# Designing a minibinder against glutathione-specific gamma-glutamylcyclotransferase

A lone tryptophan marks this site on glutathione-specific gamma-glutamylcyclotransferase from Alphaproteobacteria. It sits in a long loop near the N terminus, and the rest of the site mixes hydrophobic and charged residues from loops, helices and strands. The binder has 63 residues, forming three helices and a short tail.

Target sequence: MEPTIDIPNGLRSVPWSDGRRRAHLEATIAQAPDPDAIWVFGYGSLIWDPRFEPLETRFATLDVHRRSFCFWTTMGRGTPEKPGLGLGVVPSDGPVEGLAYRLDPKGLNDVLEALWLREMRAGVYHAEWKRIRTSEGCIHAIVYVANNDHPNFAGDLPLEEQARIIARAKGAMGWSYEYLGRLVKGFKQYGINDTYHEELYKRIMEIISVRQ

Starting binder: MKKEAVKKLRKPFKKQAKAVRDYLKKKGSELLKNEDVQSLFSLADNIDDISDEKILIYFSPPG

Computed backbone of the complex, before any changes:
């Protein structure tokens, strides 16, 4: 009998080699619209846990996208047997509210290497320069957008199905719903609007309470 | 608490990487030659040499 890890699913979890990751980082930075001002847009875990000290932080809005739990995860907040869902942004009418972080030129390479290791680990995103509206004008920022050609891409699952998957999945980093809980807390803290994900979290908590 | 959680990440990662390796070998898959797959195996083989700090970054939830 085959192992519980489907080979397509196993490959979805395979990280990029160091060489591939670094080449991709270098190519992305080479395309920066303003090489003296590197910004990154946070729409998910980067909101509450960026793991660097930004030079500047702004409330920010990404147009023509929506936030979506749109890819399968099988290690941190899920397993191959009970996968979770990971967050991305996909094309849509928009917008996505989040935070824009200006990276400090001191230590820039270390921060970028850590970001690529974290965000581009298995290529579930594209790293794209996008125009971002901020409280102090428009900037260009790196946005990690969902790669809908990736084997782990789950597509546009209905809210109830997302809720059931996220409610039941647990991995080495904890429950899948803990990510969303911290995200919703971050929305409250920064005044970020996302009615869909607040409703998703509420539905998940209802599912969990019935099972107890 | 953070240190203890990070130490626990190495074992599941090694287990998953071993499962992928065993499956591909059993199938005789050409994916064994794939650069990313080989990098996964190398990372898993050396994961006990990687600092807790780097492991935490590696497994940080994205977005």
């Amino acid at each position: 009998m085959e192992p519980t890890i489907d080979i397509p699913n196993g490959l979805r979890s395979v990280p990029w080699s160091d060489g591939r990751r670094r080449a991709h980082l270098e190519a992305t930075i080479a395309q920066a619209p303003d090489p003296d001002a590197i910004w990154v847009f946070g729409y998910g875990s980067l909101i509450w846990d960026p793991r660097f000290e930004p030079l500047e932080t702004r409330f920010a809005t990404l147009d023509v996208h929506r936030r979506s739990f749109c890819f399968w995860t099988t290690m941190g907040r899920g397993t191959p047997e009970k996968p979770g869902l990971g967050l991305g942004v996909v094309p849509s009418d928009g917008p996505v509210e989040g935070l824009a972080y200006r990276l400090d030129p001191k230590g820039l390479n270390d921060v970028l290497e850590a970001l690529w290791l974290r965000e581009m680990r298995a290529g579930v995103y594209h790293a794209e320069w996008k125009r971002i509206r901020t409280s102090e004008g428009c900037i260009h920022a790196i946005v990690y957008v969902a790669n809908n050609d990736h084997p782990n891409f789950a597509g546009d699952l209905p809210l109830e199905e997302q809720a059931r998957i996220i409610a039941r999945a647990k991995g080495a980093m904890g429950w899948s719903y803990e990510y969303l809980g911290r995200l919703v807390k971050g929305f409250k803290q920064y005044g970020i609007n996302d009615t869909y994900h607040e409703e998703l979290y509420k539905r998940i908590m209802e599912i969990i309470s019935v099972r107890q | 608490m953070k240190k203890e959680a990070v130490k626990k990440l190495r074992k599941p990662f090694k287990k998953q990487a071993k499962a992928v390796r065993d499956y591909l070998k059993k199938k005789g898959s050409e994916l064994l030659k794939n650069e990313d797959v080989q990098s996964l195996f190398s990372l898993a083989d050396n994961i006990d040499d990687i600092s807790d700090e780097k492991i935490l970054i590696y497994f940080s939830p994205p977005g």

All structures and binding effects here are model predictions, not experimental findings. Each mutant of the binder is compared with the parent sequence, meaning the best design up to that point.

## Helix 2 and the hydrophobic contacts

Changing glutamate 35 to tyrosine and valine 37 to phenylalanine sends computed binding sharply down. In the parent sequence, Glu35 hydrogen bonds to the target's Ser17, while Val37 only grazes the target's Val14. The mutant cannot be placed reliably, so a lost polar contact and excess bulk are both just possibilities.

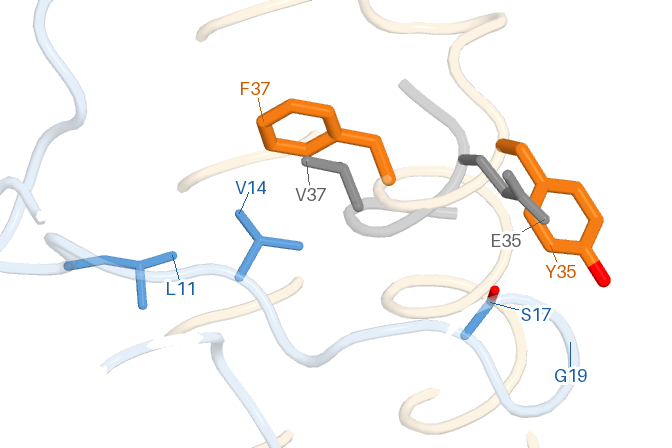
Valine 37 to phenylalanine and glutamate 35 to tyrosine near target Val14 and Ser17, with old side chains gray, new ones orange and target residues blue. In every panel, a dashed line is a polar contact in that particular model; the discussion ignores those that don't recur across predictions.

With leucine 40 to methionine and tyrosine 58 to phenylalanine, the design is predicted to bind better. Met40 keeps leucine's contacts with target Val14 and Pro15. Phe58 stays against target Pro15 and Arg121, loses touch with Leu117 in this model, and gains a backbone hydrogen bond to Arg121. A flexible methionine and a ring without a hydroxyl may suit this greasy patch, though their effects cannot be separated. Both enter the parent sequence.

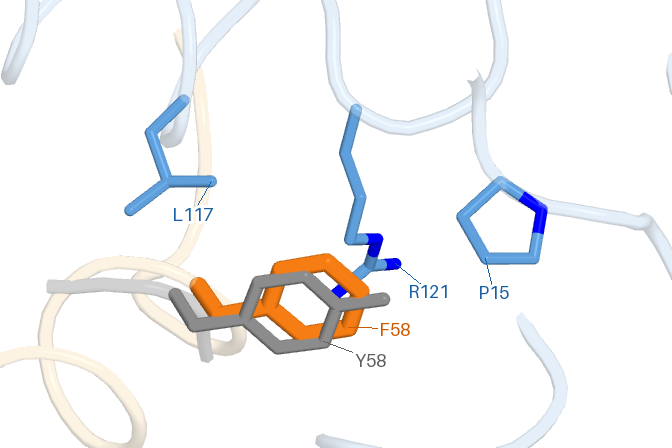
Tyrosine 58 to phenylalanine beside target Pro15, Leu117 and Arg121.

Leucine 9 to histidine, paired with tyrosine 23 to glutamate, is expected to hurt badly. Leu9 normally rests on target Ala172 and Met173, and Tyr23 on target Ile7 and Pro8. No dependable pose emerges, but polar replacements plausibly fit these nonpolar surfaces poorly.

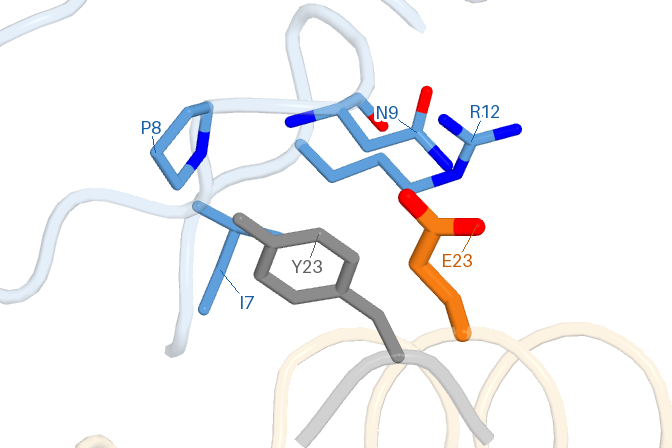
Tyrosine 23 to glutamate, overlaid on the parent pose near target Ile7 and Pro8.

## The tail and helix 1

The mutant with serine 39 to aspartate and proline 62 to leucine underperforms heavily in silico. Asp39 still touches the target's Ser17 and adds a hydrogen bond to the Asp18 backbone, but it puts two negative charges close together. In the tail, Leu62 retains contact with target Tyr125 and Tyr179 while losing proline's packing on Glu119 and backbone hydrogen bond to Ser45. Repulsion, a less rigid tail, or both could be responsible.

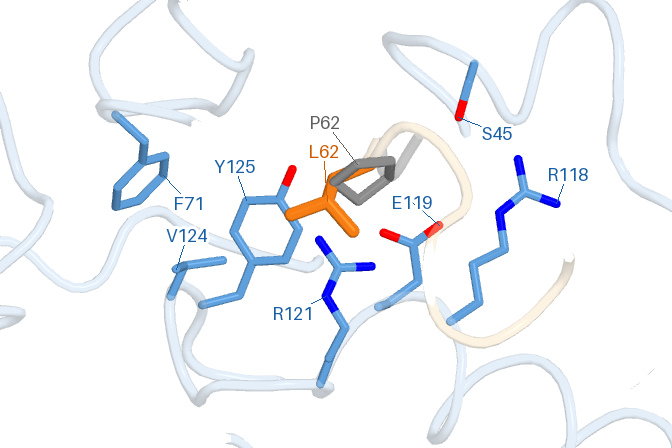
Proline 62 to leucine among target Ser45, Glu119 and Tyr125.

Combining alanine 5 to isoleucine, glutamine 16 to glutamate and lysine 33 to glutamate is computed to be very unfavorable. Binder position 16 leaves the target's Arg12 and merely brushes Met173. Positions 5 and 33 have no lasting target contact before or after, so the contacts say little about the cause.

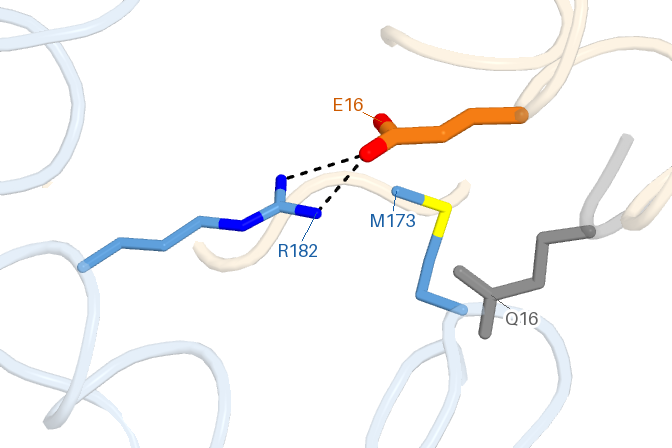
Glutamine 16 to glutamate near target Met173 and Arg182, with the old binder overlaid on the new pose.

Alanine 5 to isoleucine alone is also predicted to bind much worse. Ala5 makes no consistent target contact, and this mutant has no trustworthy pose. A beta-branched side chain may disturb helix 1 or its packing. Whatever the mechanism, this substitution could account for the triple mutant's result.

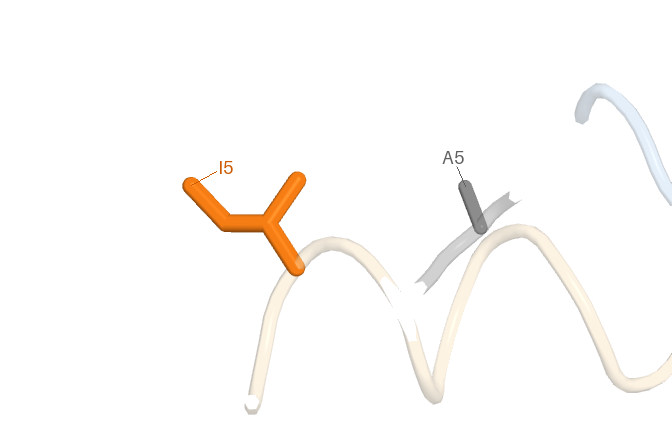
Alanine 5 to isoleucine, overlaid on the parent pose, with no target residue close enough to draw.

Computed binding goes down with leucine 24 to glutamate plus serine 60 to tyrosine. Tyr60 preserves serine's hydrogen bond to target Arg51 and contact with Arg118, and adds packing on Arg51. Glu24, however, gives up leucine's contact with target Ile7, as do the binder's Val20 and Tyr23. That loosened hydrophobic cluster is the likelier cost, although neither substitution is tested alone.

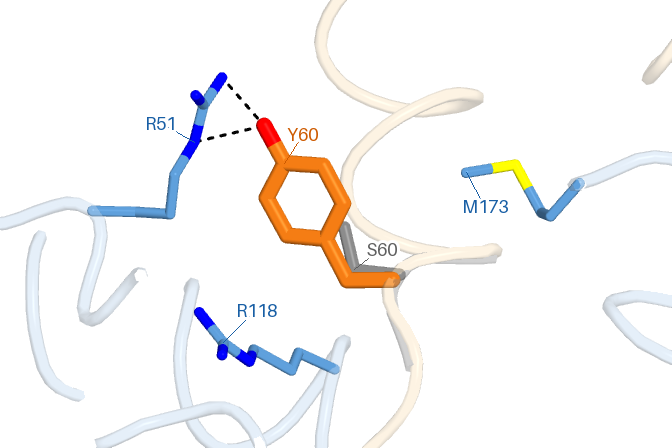
Serine 60 to tyrosine beside target Arg51 and Arg118.

On its own, glutamine 16 to glutamate leaves computed binding essentially unchanged. The similarly shaped side chain still lies against the target's Arg12 and now touches Met75 too. The charge appears tolerated, but the parent sequence stays as it is.

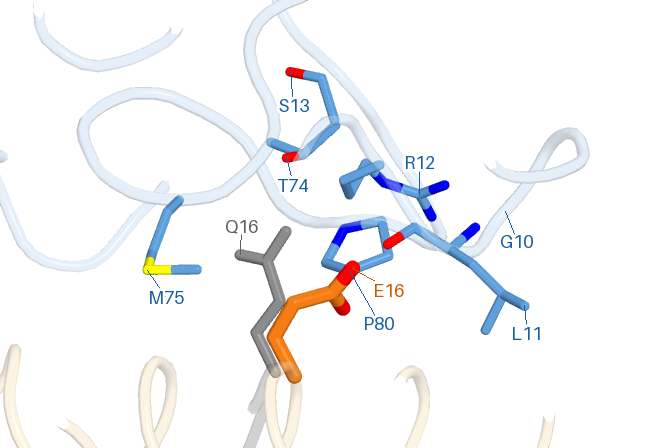
Glutamine 16 to glutamate near target Arg12 and Met75.

## Helix 3, the tail and their neighbors

Together, leucine 56 to tyrosine, serine 60 to aspartate and glycine 63 to tryptophan are expected to hurt severely. Tyr56 packs on target Arg51 as leucine does. Asp60 forms a salt bridge with that arginine but also approaches the target's negative Asp49. The biggest change is at the C terminus, where Gly63 hydrogen bonds to the target backbone from Tyr43 through Leu46 and to Glu119. Trp63 loses all of this and lies against Thr73 and Gly86 instead, suggesting that the pocket has no room for it.

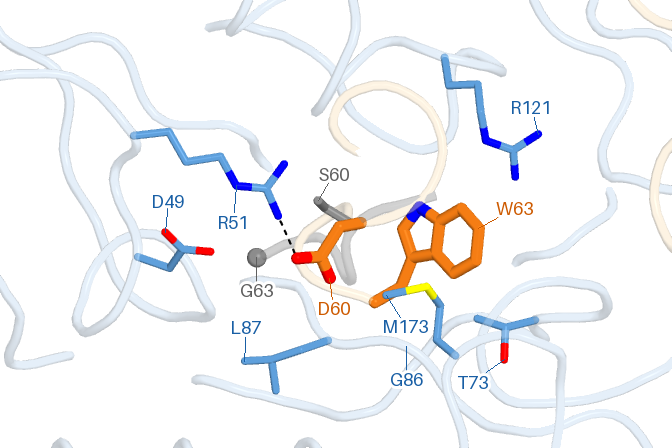
Glycine 63 to tryptophan and serine 60 to aspartate near target Asp49, Arg51, Thr73 and Gly86, with the old binder overlaid on the new pose.

A mutant carrying glutamine 16 to glutamate, lysine 33 to glutamate and lysine 54 to tyrosine outperforms the parent sequence in silico. Tyr54 replaces lysine's salt bridge to target Asp18 with a hydrogen bond and keeps the packing on Leu117, which an aromatic ring may cover better. Glu16 shifts from target Arg12 to Ser13, and position 33 remains out of contact. Since Glu16 alone is neutral, the gain probably involves Tyr54, Glu33 or the combination. All three carry forward.

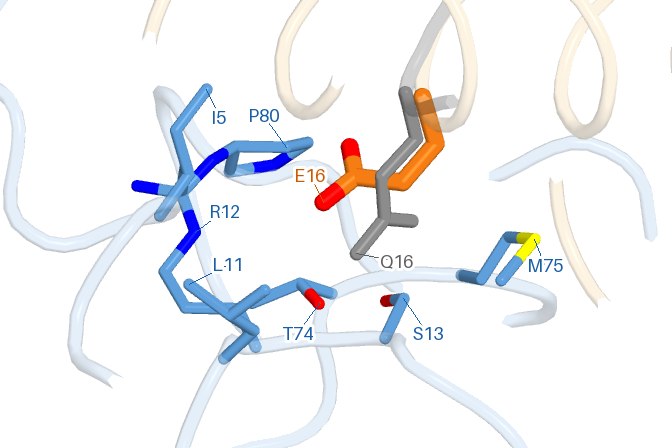
Glutamine 16 to glutamate near target Arg12, Ser13 and Met75.

Alanine 19 to leucine, valine 20 to phenylalanine and phenylalanine 58 to threonine make computed binding drop steeply. Leu19 stays off the target, and Phe20 packs on target Ile7 and Val14, improving on valine's glancing contacts. Thr58 holds on to target Leu117 and Arg121 but no longer reaches Pro15, and the binder's next three residues each lose some packing. Removing the ring may unsettle the approach to the tail, though the added bulk in helix 1 could also matter.

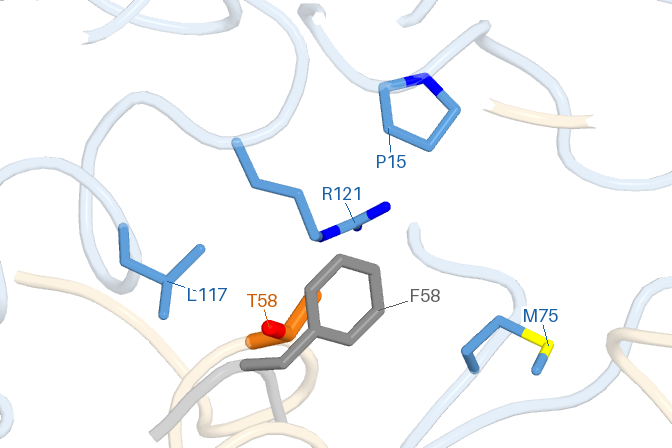
Phenylalanine 58 to threonine beside target Pro15, Leu117 and Arg121.

## Along the target's N-terminal loop

The pairing of leucine 31 to proline with aspartate 36 to glutamate is predicted to bind far worse. Glu36 keeps aspartate's packing on target Trp16, hydrogen bond to the Ser17 backbone and salt bridge with Arg20. Position 31 is only marginally in contact either way. These contacts do not explain the loss, although proline might distort the binder loop leading into helix 2.

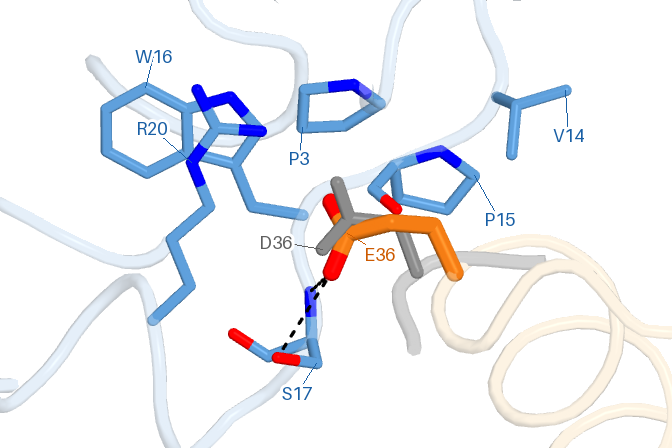
Aspartate 36 to glutamate beside target Trp16, Ser17 and Arg20.

Swapping the neighboring acids, glutamate 35 to aspartate and aspartate 36 to glutamate, is computed to be unfavorable. The shorter Asp35 no longer reaches the target's Ser17. Glu36 picks up a hydrogen bond to that serine but here loses the Arg20 salt bridge. With the charges unchanged, side-chain reach seems to matter.

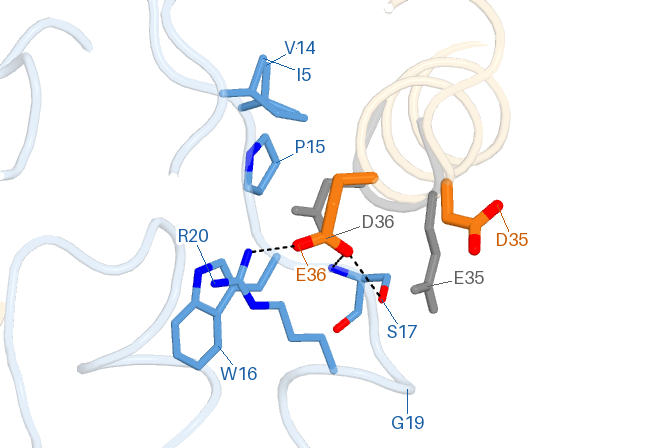
Aspartate 36 to glutamate and glutamate 35 to aspartate near target Trp16, Ser17 and Arg20.

Lysine 15 to alanine, methionine 40 to glutamine and serine 42 to lysine together underperform by a wide margin in silico. Of the original residues, only Met40 steadily touches the target, at Val14 and Pro15. A polar amide on that hydrophobic patch is the natural suspect, but the mutant's pose is too uncertain to confirm it.

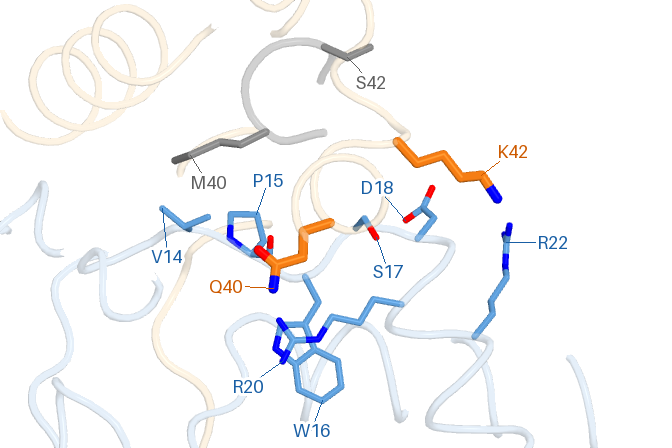
Methionine 40 to glutamine and serine 42 to lysine, overlaid on the parent pose near target Val14, Pro15 and Trp16.

Aspartate 36 to serine with glycine 63 to tyrosine is expected to hurt a great deal. Ser36 abandons target Trp16, Ser17 and Arg20 for Glu2. Tyr63 packs on target Tyr43, Glu119 and Tyr125, yet of glycine's backbone-to-backbone hydrogen bonds only that to Ser45 survives. Two polar anchors are disrupted at once, and the new aromatic packing apparently cannot compensate.

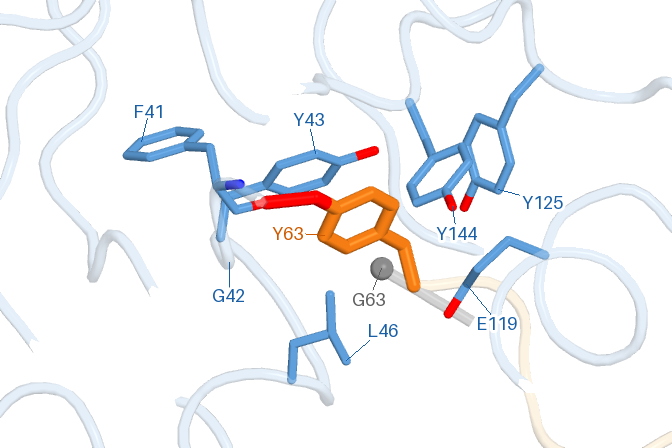
Glycine 63 to tyrosine among target Tyr43, Leu46, Glu119 and Tyr125.

## Helix 1 beside the target's methionines

With proline 12 to aspartate, computed binding goes up. Pro12 touches target Ala172, whereas Asp12 lies against Met75. The binder's Lys8 now meets Ala172 and its Phe13 reaches Pro15, while a few contacts in helix 3 and the tail disappear. Aspartate forms no salt bridge with the target, so the benefit may come from removing a proline that strains helix 1. The substitution is kept.

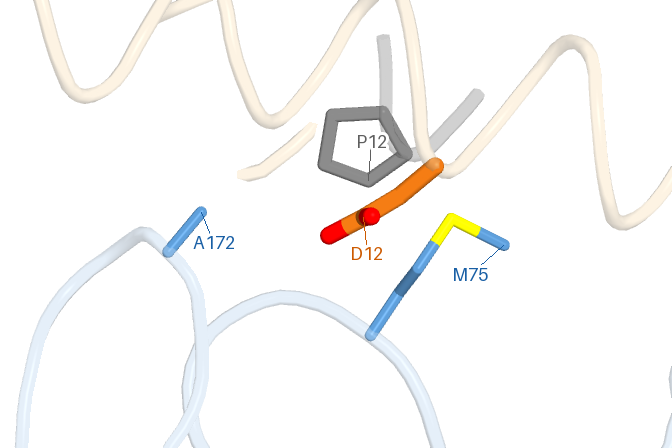
Proline 12 to aspartate near target Met75 and Ala172.

## What the site favors

This last mutant is the best overall and is predicted to bind far better than the starting binder, with a confidently modelled interface. It carries Asp12, Glu16, Glu33, Met40, Tyr54 and Phe58.

Final binder: MKKEAVKKLRKDFKKEAKAVRDYLKKKGSELLENEDVQSMFSLADNIDDISDEYILIFFSPPG

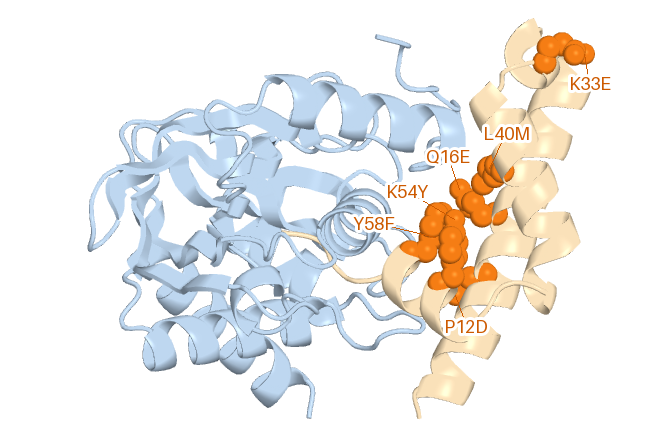
The final complex, with the target pale blue, the binder pale orange and side chains that differ from the start as orange spheres.

The predictions favor a compact Pro61, Pro62, Gly63 tail whose backbone can hydrogen bond to the target's Tyr43 to Leu46 loop, Glu119 and Tyr179. On helix 2, they favor Glu35 reaching target Ser17 and Asp36 pairing with target Arg20.

Nonpolar packing supplies much of the rest. The favored binder puts Met40 and Phe58 around target Pro15, Tyr54 and Ile57 on Leu117, Phe13 and Phe59 on Met75, and Leu9 on Met173. Tyr23 and Leu24 are best left with their hydrophobic surfaces for the target's N-terminal loop. Within helix 1, aspartate is preferred to proline at position 12, and Glu16 forms a salt bridge with target Arg12 in the final model.

The clearest thing to avoid is isoleucine at binder position 5. The evidence against the others comes from combined substitutions, but the predictions also discourage bulk at 62 or 63, polar residues at the hydrophobic contacts, proline at 31, altered acid lengths at 35 and 36, and negative charge beside the target's Asp18 or Asp49.